# Editing a nanobody against a CRM domain-containing protein from Opitutae bacterium

The target, a CRM domain-containing protein from Opitutae bacterium: MSYTLTGKDRGRLKSLAKTRPVDLKVGKKGITDNLLSEIRRLIENEPLLKLRLSPDKSLRLEQISELEGKLPVSLIAMVGKTASFLKLDP

The starting nanobody, numbered sequentially rather than by an antibody scheme: QVQLVESGGGLVQAGGSLRLSCAASGSIDDIAVMGWYRQAPGKERELVAAINLLTGNPYYADSVKGRFTISRDNAKNTVYLQMNSLKPEDTAVYYCAATYAADFATYWGQGTQVTVSS

Predicted structure:
Amino acid sequence: MSYTLTGKDRGRLKSLAKTRPVDLKVGKKGITDNLLSEIRRLIENEPLLKLRLSPDKSLRLEQISELEGKLPVSLIAMVGKTASFLKLDP
Amino acid sequence: QVQLVESGGGLVQAGGSLRLSCAASGSIDDIAVMGWYRQAPGKERELVAAINLLTGNPYYADSVKGRFTISRDNAKNTVYLQMNSLKPEDTAVYYCAATYAADFATYWGQGTQVTVSS
């Protein structure tokens, strides 16, 4: 399935996510209640969230699944151990 | 522009089940998320469930966790909302929604009425 509009719009979003500074780093304790509270505060008025996740790929994927299940956010890009999420429209 | 067509709404007794369907057509290539919102009379619209089309990971509002299941047909551009153990407070117009990653815009279907009688 090719793009109906252009790949330009999707490329622009990925470029913005790539250059955005990391908002929070997930530490050795993982996805804690304190981290979730901070994320909810950050996405209150921001459409994008960029997190640094585990250096371990398997754990990183589990962290992404947990975040998407617990927060109204959806993964749109990964670069190395950083992941960018889009806030779902309330 | 995407077109979203909902179906499956209706009248059901408390404790019953319904399955909503949403078929997407048109400009579907860059849809990142599909999901369901609902609005009851006199209340604000609320997100019920969503599924990330890239990861397959679902999100559920607390009020529906364990009772509702969102899924998609990989062969079709269709998402489903299976609603079990329905309560009168689930009564609302349910809207299918699609969110594009490029501009964060959410596009809506016309809605389908779900009525749960006590």
């Amino acid at each position: 399935m090719s793009y109906t509009l252009t790949g330009k719009d999707r490329g622009r979003l990925k470029s913005l996510a790539k250059t955005r500074p990391v908002d929070l780093k997930v530490g050795k304790k993982g996805i804690t209640d304190n981290l979730l509270s901070e994320i909810r505060r950050l996405i209150e008025n921001e459409p994008l969230l960029k997190l640094r996740l585990s250096p371990d790929k398997s754990l990183r994927l589990e962290q992404i699944s947990e975040l998407e299940g617990k927060l109204p956010v959806s993964l749109i890009a990964m670069v190395g151990k950083t992941a960018s999420f889009l806030k779902l429209d309330p | 522009q995407v077109q979203l067509v909902e179906s499956g709404g209706g009248l059901v007794q408390a404790g019953g089940s319904l399955r909503l369907s949403c078929a997407a057509s048109g400009s579907i290539d860059d849809i990142a998320v599909m999901g369901w919102y609902r609005q009851a009379p006199g209340k604000e619209r609320e997100l019920v469930a969503a599924i990330n089309l890239l990861t397959g990971n679902p999100y559920y509002a607390d009020s529906v966790k364990g009772r509702f299941t969102i899924s998609r047909d990989n062969a079709k551009n269709t998402v489903y909302l299976q609603m079990n153990s329905l309560k009168p407070e689930d009564t609302a117009v349910y809207y299918c929604a699609a969110t594009y990653a490029a501009d964060f815009a959410t596009y809506w279907g016309q809605g389908t009425q779900v009525t749960v009688s006590s």

Every structure and every effect on binding described here came from computation, with nothing measured in an experiment.

## p.Val33Leu

The p.Val33Leu mutant scored far below the starting design, which remained the incumbent. Val33, in the nanobody's CDR1, had rested against Leu88 in a target loop. With leucine there, the complex could not be modelled with confidence. Leucine is just as hydrophobic as valine but reaches farther and branches differently, so the site may have had little room to spare.

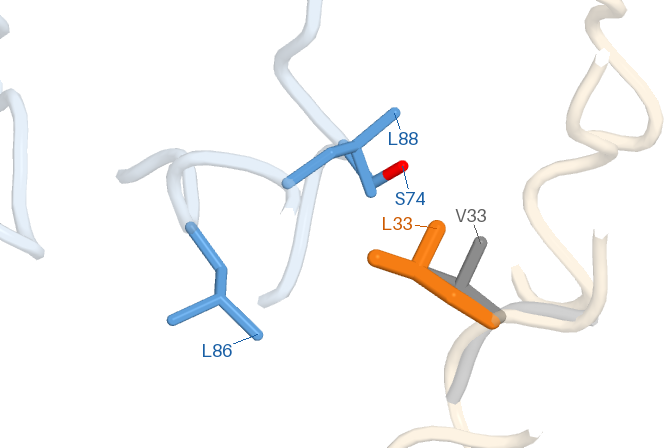
The p.Val33Leu mutant laid onto the earlier pose near target Ser74, Leu86 and Leu88, with the old side chain gray, the new one orange and target residues blue. In every panel, a dashed line is a polar contact in that particular model; the text goes by what most predictions agree on, which may be fewer bonds.

## p.Tyr100Gln and p.Phe104Arg

Predicted binding was far weaker with the CDR3 edits p.Tyr100Gln and p.Phe104Arg. Tyr100 had made no consistent contact, whereas Phe104 had nestled among the target's Leu13, Leu48 and Leu86. No reliable pose emerged for the mutant. A charged arginine seems a poor match for those leucines, although the loss of Tyr100 could also have mattered.

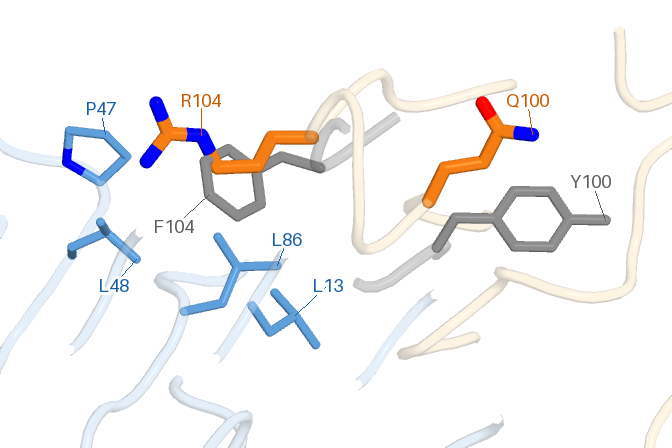
The p.Phe104Arg and p.Tyr100Gln edits, shown with target Leu13, Pro47, Leu48 and Leu86.

## p.Asn57Trp

With p.Asn57Trp, the nanobody scored far below the incumbent. Asn57 in CDR2 had lain against a target helix at Ser65 and Glu68, hydrogen bonding to the glutamate. The tryptophan version had no trustworthy placement on the target. A bulky ring probably could not take over from a compact amide on this polar surface.

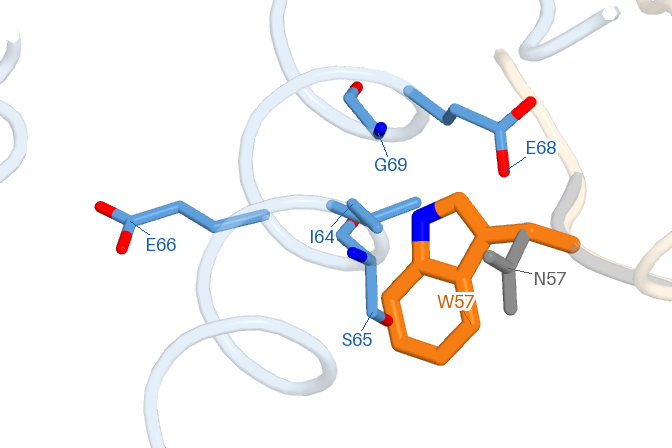
The p.Asn57Trp mutant laid onto the earlier pose beside target Ile64, Ser65, Glu66, Glu68 and Gly69.

## p.Asp29Tyr and p.Asn52Ser

Combining p.Asp29Tyr with p.Asn52Ser weakened predicted binding. In CDR1, Asp29 had only grazed target Thr4, and tyrosine found no stable partner. In CDR2, Asn52 had hydrogen bonded to the target's Glu68 and Leu75 backbone while packing against Ser74. Serine merely brushed all three.

The nanobody shifted, picking up contacts with target Ser74, Leu75 and Leu88 through other residues. Serine was plausibly too short to bridge helix and strand as asparagine had, though the two edits were not tested separately.

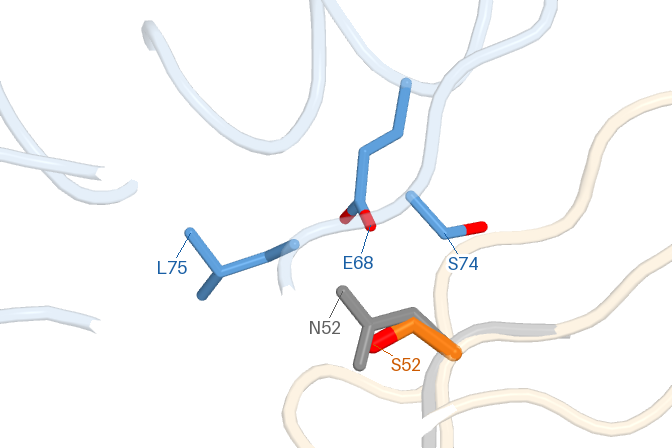
The p.Asn52Ser edit near target Glu68, Ser74 and Leu75, with the old binder laid onto the new pose.

## p.Asp30Ser and p.Pro58Thr

The mutant carrying p.Asp30Ser and p.Pro58Thr scored above the starting design and became the incumbent. Asp30 in CDR1 had made only glancing contact with target Thr6, but Ser30 formed a hydrogen bond with target Asp9. CDR2 position 58 skimmed the target's Glu68 and Gly69 as either proline or threonine. Elsewhere, the nanobody's Leu54 and Ala101 settled against target Leu5.

Replacing a negative charge with a hydroxyl near an aspartate could turn repulsion into attraction. That is a reasonable reading, but threonine may have contributed by changing the flexibility of CDR2.

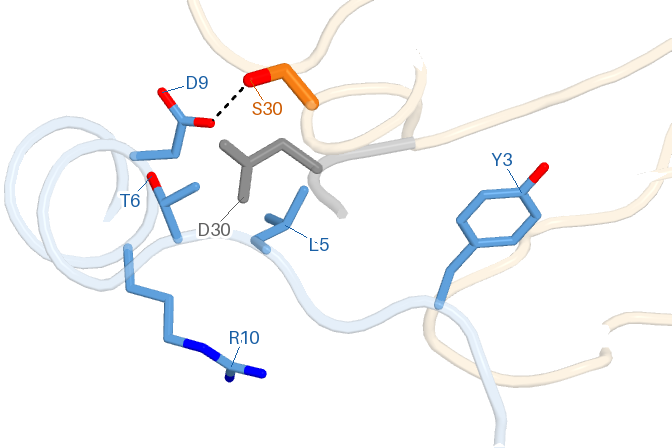
The p.Asp30Ser edit among target Tyr3, Leu5, Thr6, Asp9 and Arg10.

## p.Ala102Ser

Predicted binding grew stronger with p.Ala102Ser, and this CDR3 edit was carried forward too. Ala102 had lightly touched the target's Asp9 and Arg12, while serine stayed only at the edge of Arg12. A small polar group may be comfortable beside this charged helix surface, but the contacts did not explain the gain.

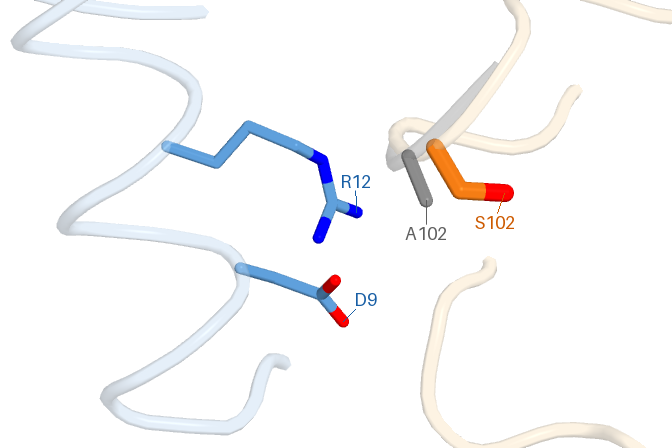
The p.Ala102Ser edit beside target Asp9 and Arg12.

## p.Met34Val

The p.Met34Val mutant scored below the incumbent. Neither side chain at this CDR1 position made lasting contact with the target, and the nanobody even added packing from Leu47 to target Pro72 and from Thr99 to target Leu86. These contacts did not account for the decline. Residue 34 usually points into a nanobody's core, so the shorter valine may have supported the loops less well.

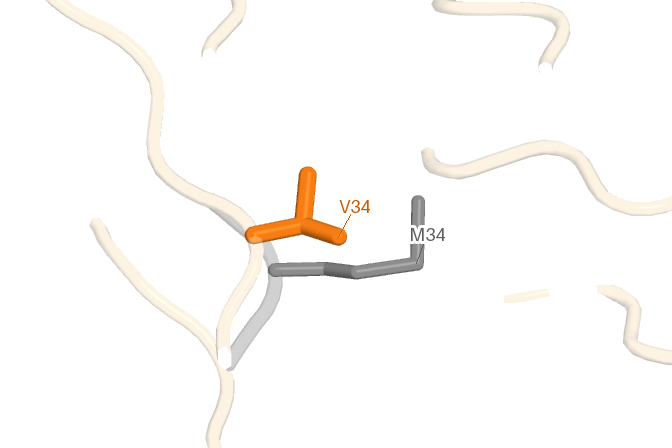
The p.Met34Val edit, with no target residue close enough to be drawn.

## p.Thr55Tyr

Introducing p.Thr55Tyr in CDR2 gave weaker predicted binding. Thr55 had hydrogen bonded to target Glu68 and leaned on target Leu75. Tyrosine kept the Leu75 contact and reached the neighbouring Ile76, but gave up the hydrogen bond.

The nanobody's Asn52 also let go of Glu68, bonding to target Ser74 instead, while its Asn57 and Tyr59 lost packing against target Ser65 and Lys70, respectively. The extra hydrophobic contact apparently did not pay for disturbing the polar network.

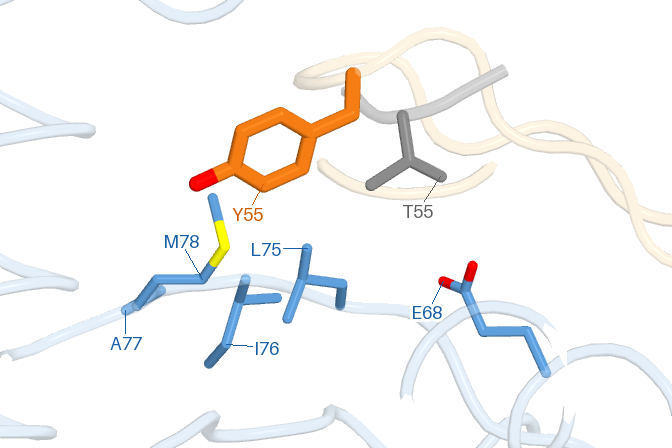
The p.Thr55Tyr edit with target Glu68, Leu75, Ile76, Ala77 and Met78.

## p.Tyr59Asn and p.Ser102Gly

Together, p.Tyr59Asn and p.Ser102Gly scored far below the incumbent. The ring of Tyr59 in CDR2 had covered the target's Lys70, Leu71 and Pro72, where a helix runs into a loop. Asparagine instead hydrogen bonded to the target backbone at Glu68, Leu71 and Val73, and touched Leu88. Gly102, like serine, hardly reached target Arg12.

Packing around target Leu88 was reshuffled, and the nanobody's Asn52 lost its hold on Glu68. The new hydrogen bonds may have been a poor trade for a broad aromatic surface, though glycine could also have loosened CDR3.

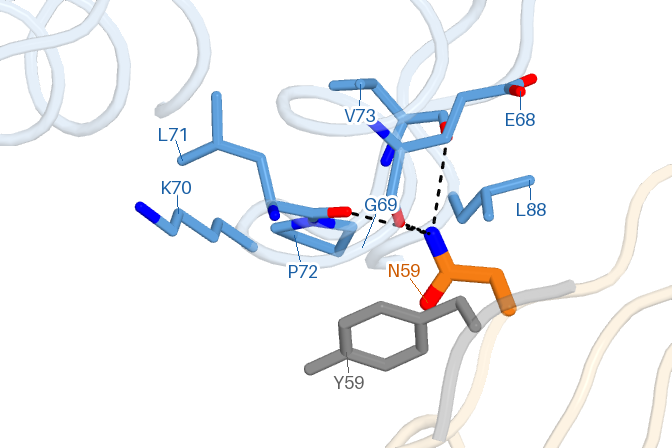
The p.Tyr59Asn edit along the target stretch from Glu68 to Val73, with Leu88.

## p.Tyr59Met and p.Phe104Trp

Predicted binding fell steeply with p.Tyr59Met and p.Phe104Trp. Met59 abandoned the tyrosine's patch for target Ser74 and Leu88. In the incumbent, Phe104 contacted the target's Leu13, Leu16, Leu48, Ile76 and Leu86; tryptophan kept them all and added Pro47.

Meanwhile, the nanobody's Asn52 and Thr55 both lost their hydrogen bonds to target Glu68. Since the hydrophobic cluster stayed occupied, the trouble may have lain in CDR2, but the larger ring at 104 could also have nudged the nanobody out of place.

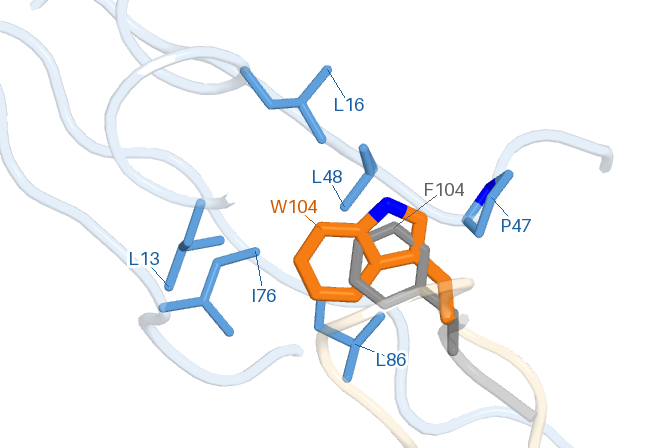
The p.Phe104Trp edit among target Leu13, Leu16, Pro47, Leu48, Ile76 and Leu86.

## p.Asn57Tyr and p.Thr106Ile

The pairing of p.Asn57Tyr and p.Thr106Ile landed far below the incumbent. Unlike asparagine, Tyr57 bonded to the backbone of target Glu68, and it left Ser65 for the target's Ser74 and Leu88. In CDR3, Thr106 had hydrogen bonded to target Asp89; isoleucine, with no hydroxyl to offer, rested on target Pro90.

The pose moved, and the nanobody's Asn52 lost its bonds to Glu68 and the Leu75 backbone. The result echoed tryptophan at 57, suggesting that large rings fit badly there, although Ile106 may have shared the responsibility.

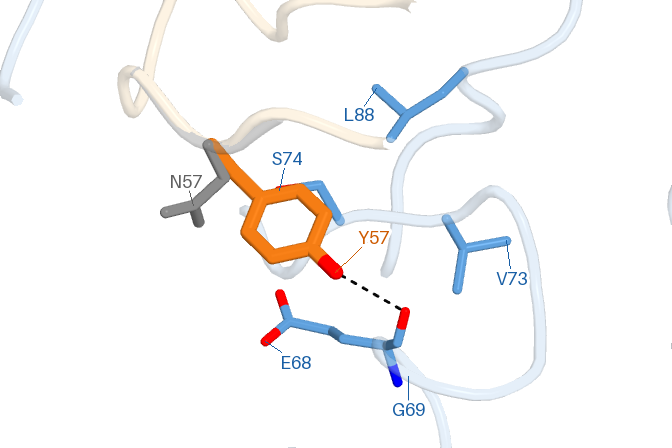
The p.Asn57Tyr edit near target Glu68, Gly69, Val73, Ser74 and Leu88, with the old binder laid onto the new pose.

## p.Leu54Pro and p.Tyr59Ser

Two CDR2 edits, p.Leu54Pro and p.Tyr59Ser, made predicted binding much weaker. Proline preserved the leucine's contact with target Leu5, but Ser59 touched only target Glu68, leaving the Lys70 to Pro72 stretch behind.

The nanobody repositioned, and its Ala101 gained contacts with target Asp9 and Arg12 while its Asn52 and Thr55 stopped bonding to Glu68. Either the missing ring or proline's constraint on the backbone could have unsettled the loop.

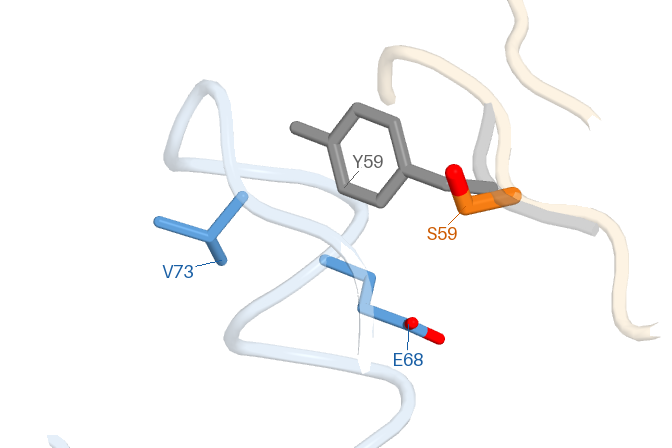
The p.Tyr59Ser edit near target Glu68 and Val73, with the old binder laid onto the new pose.

## p.Thr106Asn

The p.Thr106Asn mutant scored about level with the incumbent and was not adopted. Asparagine hydrogen bonded to target Asp89, as threonine had. Both a hydroxyl and an amide can donate to a carboxylate, which probably made them interchangeable here.

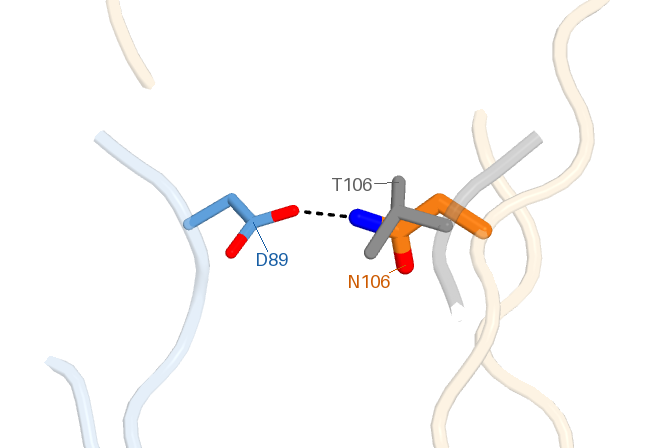
The p.Thr106Asn edit beside target Asp89.

## p.Val33Met and p.Tyr59Lys

With p.Val33Met and p.Tyr59Lys, predicted binding was far weaker. Met33 retained valine's contact with target Leu88 and extended to Ser74 and Leu86. Lys59 exchanged the tyrosine's packing for hydrogen bonds to the target backbone at Glu68 and Leu71, plus contact with Leu88.

Once more, the nanobody's Asn52 and Thr55 released target Glu68. Both edits resembled earlier setbacks, a longer side chain at 33 and no ring at 59, so neither could be singled out.

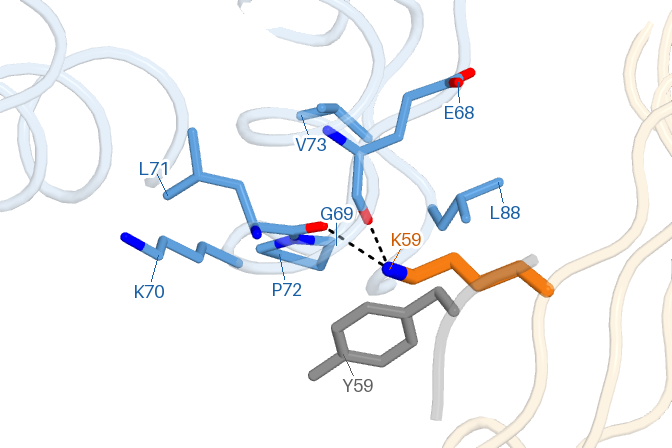
The p.Tyr59Lys edit facing the target stretch from Glu68 to Val73, with Leu88.

## p.Asp29Ser and p.Ala32Ile

The CDR1 edits p.Asp29Ser and p.Ala32Ile scored above the incumbent, and this mutant took its place. Asp29 had skirted target Thr4, Leu5 and Thr6; serine's contacts were equally light but extended to Tyr3 and Asp9. Ala32 had lacked a regular partner, whereas isoleucine packed against target Ile76.

In CDR3, Ala101 gained packing against target Asp9, and the backbones of Ala101 and Ser102 hydrogen bonded to target Arg12. Isoleucine may have filled out the hydrophobic interface while serine removed a negative charge near Asp9, but their separate shares were unknown.

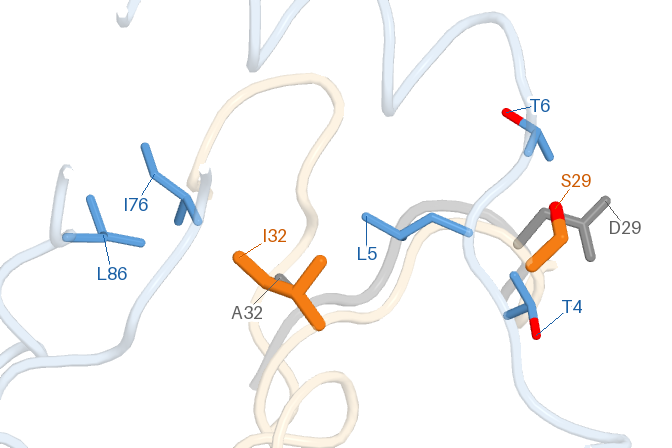
The p.Asp29Ser and p.Ala32Ile edits with target Thr4, Leu5, Thr6, Ile76 and Leu86.

## p.Met34Val and p.Ser102Glu

Adding p.Met34Val and p.Ser102Glu produced a mutant that scored below the incumbent. Val34 now touched target Tyr3, where methionine had made no sustained contact. Glu102 lost serine's backbone hydrogen bond to target Arg12 and, despite its complementary charge, only brushed that residue. The nanobody's Thr106 also lost its bond to target Asp89. Because p.Met34Val had already lowered the score alone, glutamate's own effect remained uncertain.

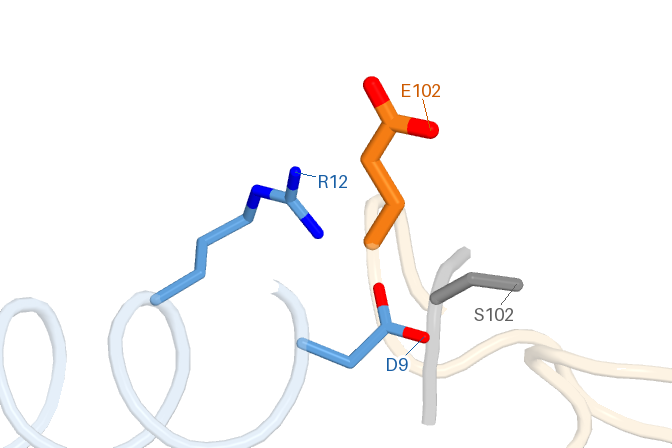
The p.Ser102Glu edit near target Asp9 and Arg12.

## The final design

The best design carried p.Asp29Ser, p.Asp30Ser, p.Ala32Ile, p.Pro58Thr and p.Ala102Ser. Its interface was modelled with confidence, and its predicted binding was far stronger than the starting nanobody's.

Its sequence: QVQLVESGGGLVQAGGSLRLSCAASGSISSIIVMGWYRQAPGKERELVAAINLLTGNTYYADSVKGRFTISRDNAKNTVYLQMNSLKPEDTAVYYCAATYASDFATYWGQGTQVTVSS

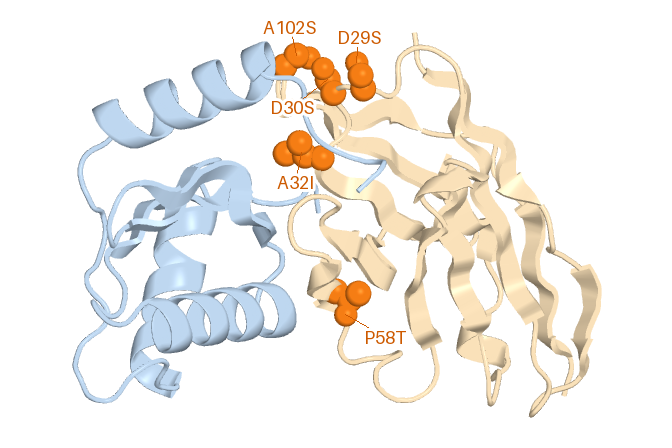
The final complex, with the target pale blue, the binder pale orange and side chains that differ from the start as orange spheres.

## What this target wants from a binder

The predictions favored compact polar side chains around target Glu68, supplied by the nanobody's Asn52, Thr55 and Asn57. Large rings at 55 or 57 fared poorly, and loss of the Asn52 bond to Glu68 recurred among lower-scoring mutants. Next door, the models favored Tyr59 lying across target Lys70, Leu71 and Pro72. Every replacement scored far lower, though each came with a second edit.

The hydrophobic surfaces appeared to need well-sized nonpolar partners: Phe104 for the target's Leu13, Leu16, Leu48, Ile76 and Leu86, Ile32 for Ile76, and Val33 for Leu88. The nanobody's framework residues Tyr37 and Leu47, never edited, also held the target's Leu88 to Pro90 loop. Near target Asp9 and Arg12, the predictions favored small, neutral, polar residues, with serines at binder positions 29, 30 and 102. Target Asp89 accepted either threonine or asparagine as a hydrogen bond donor at binder position 106.

On this computed evidence, the changes to avoid were lengthening the binder's residue 33, shortening Met34 to valine, and probably putting a charge at 104. Above all, the predictions favored edits that added contacts while leaving the CDR2 grip on target Glu68 intact.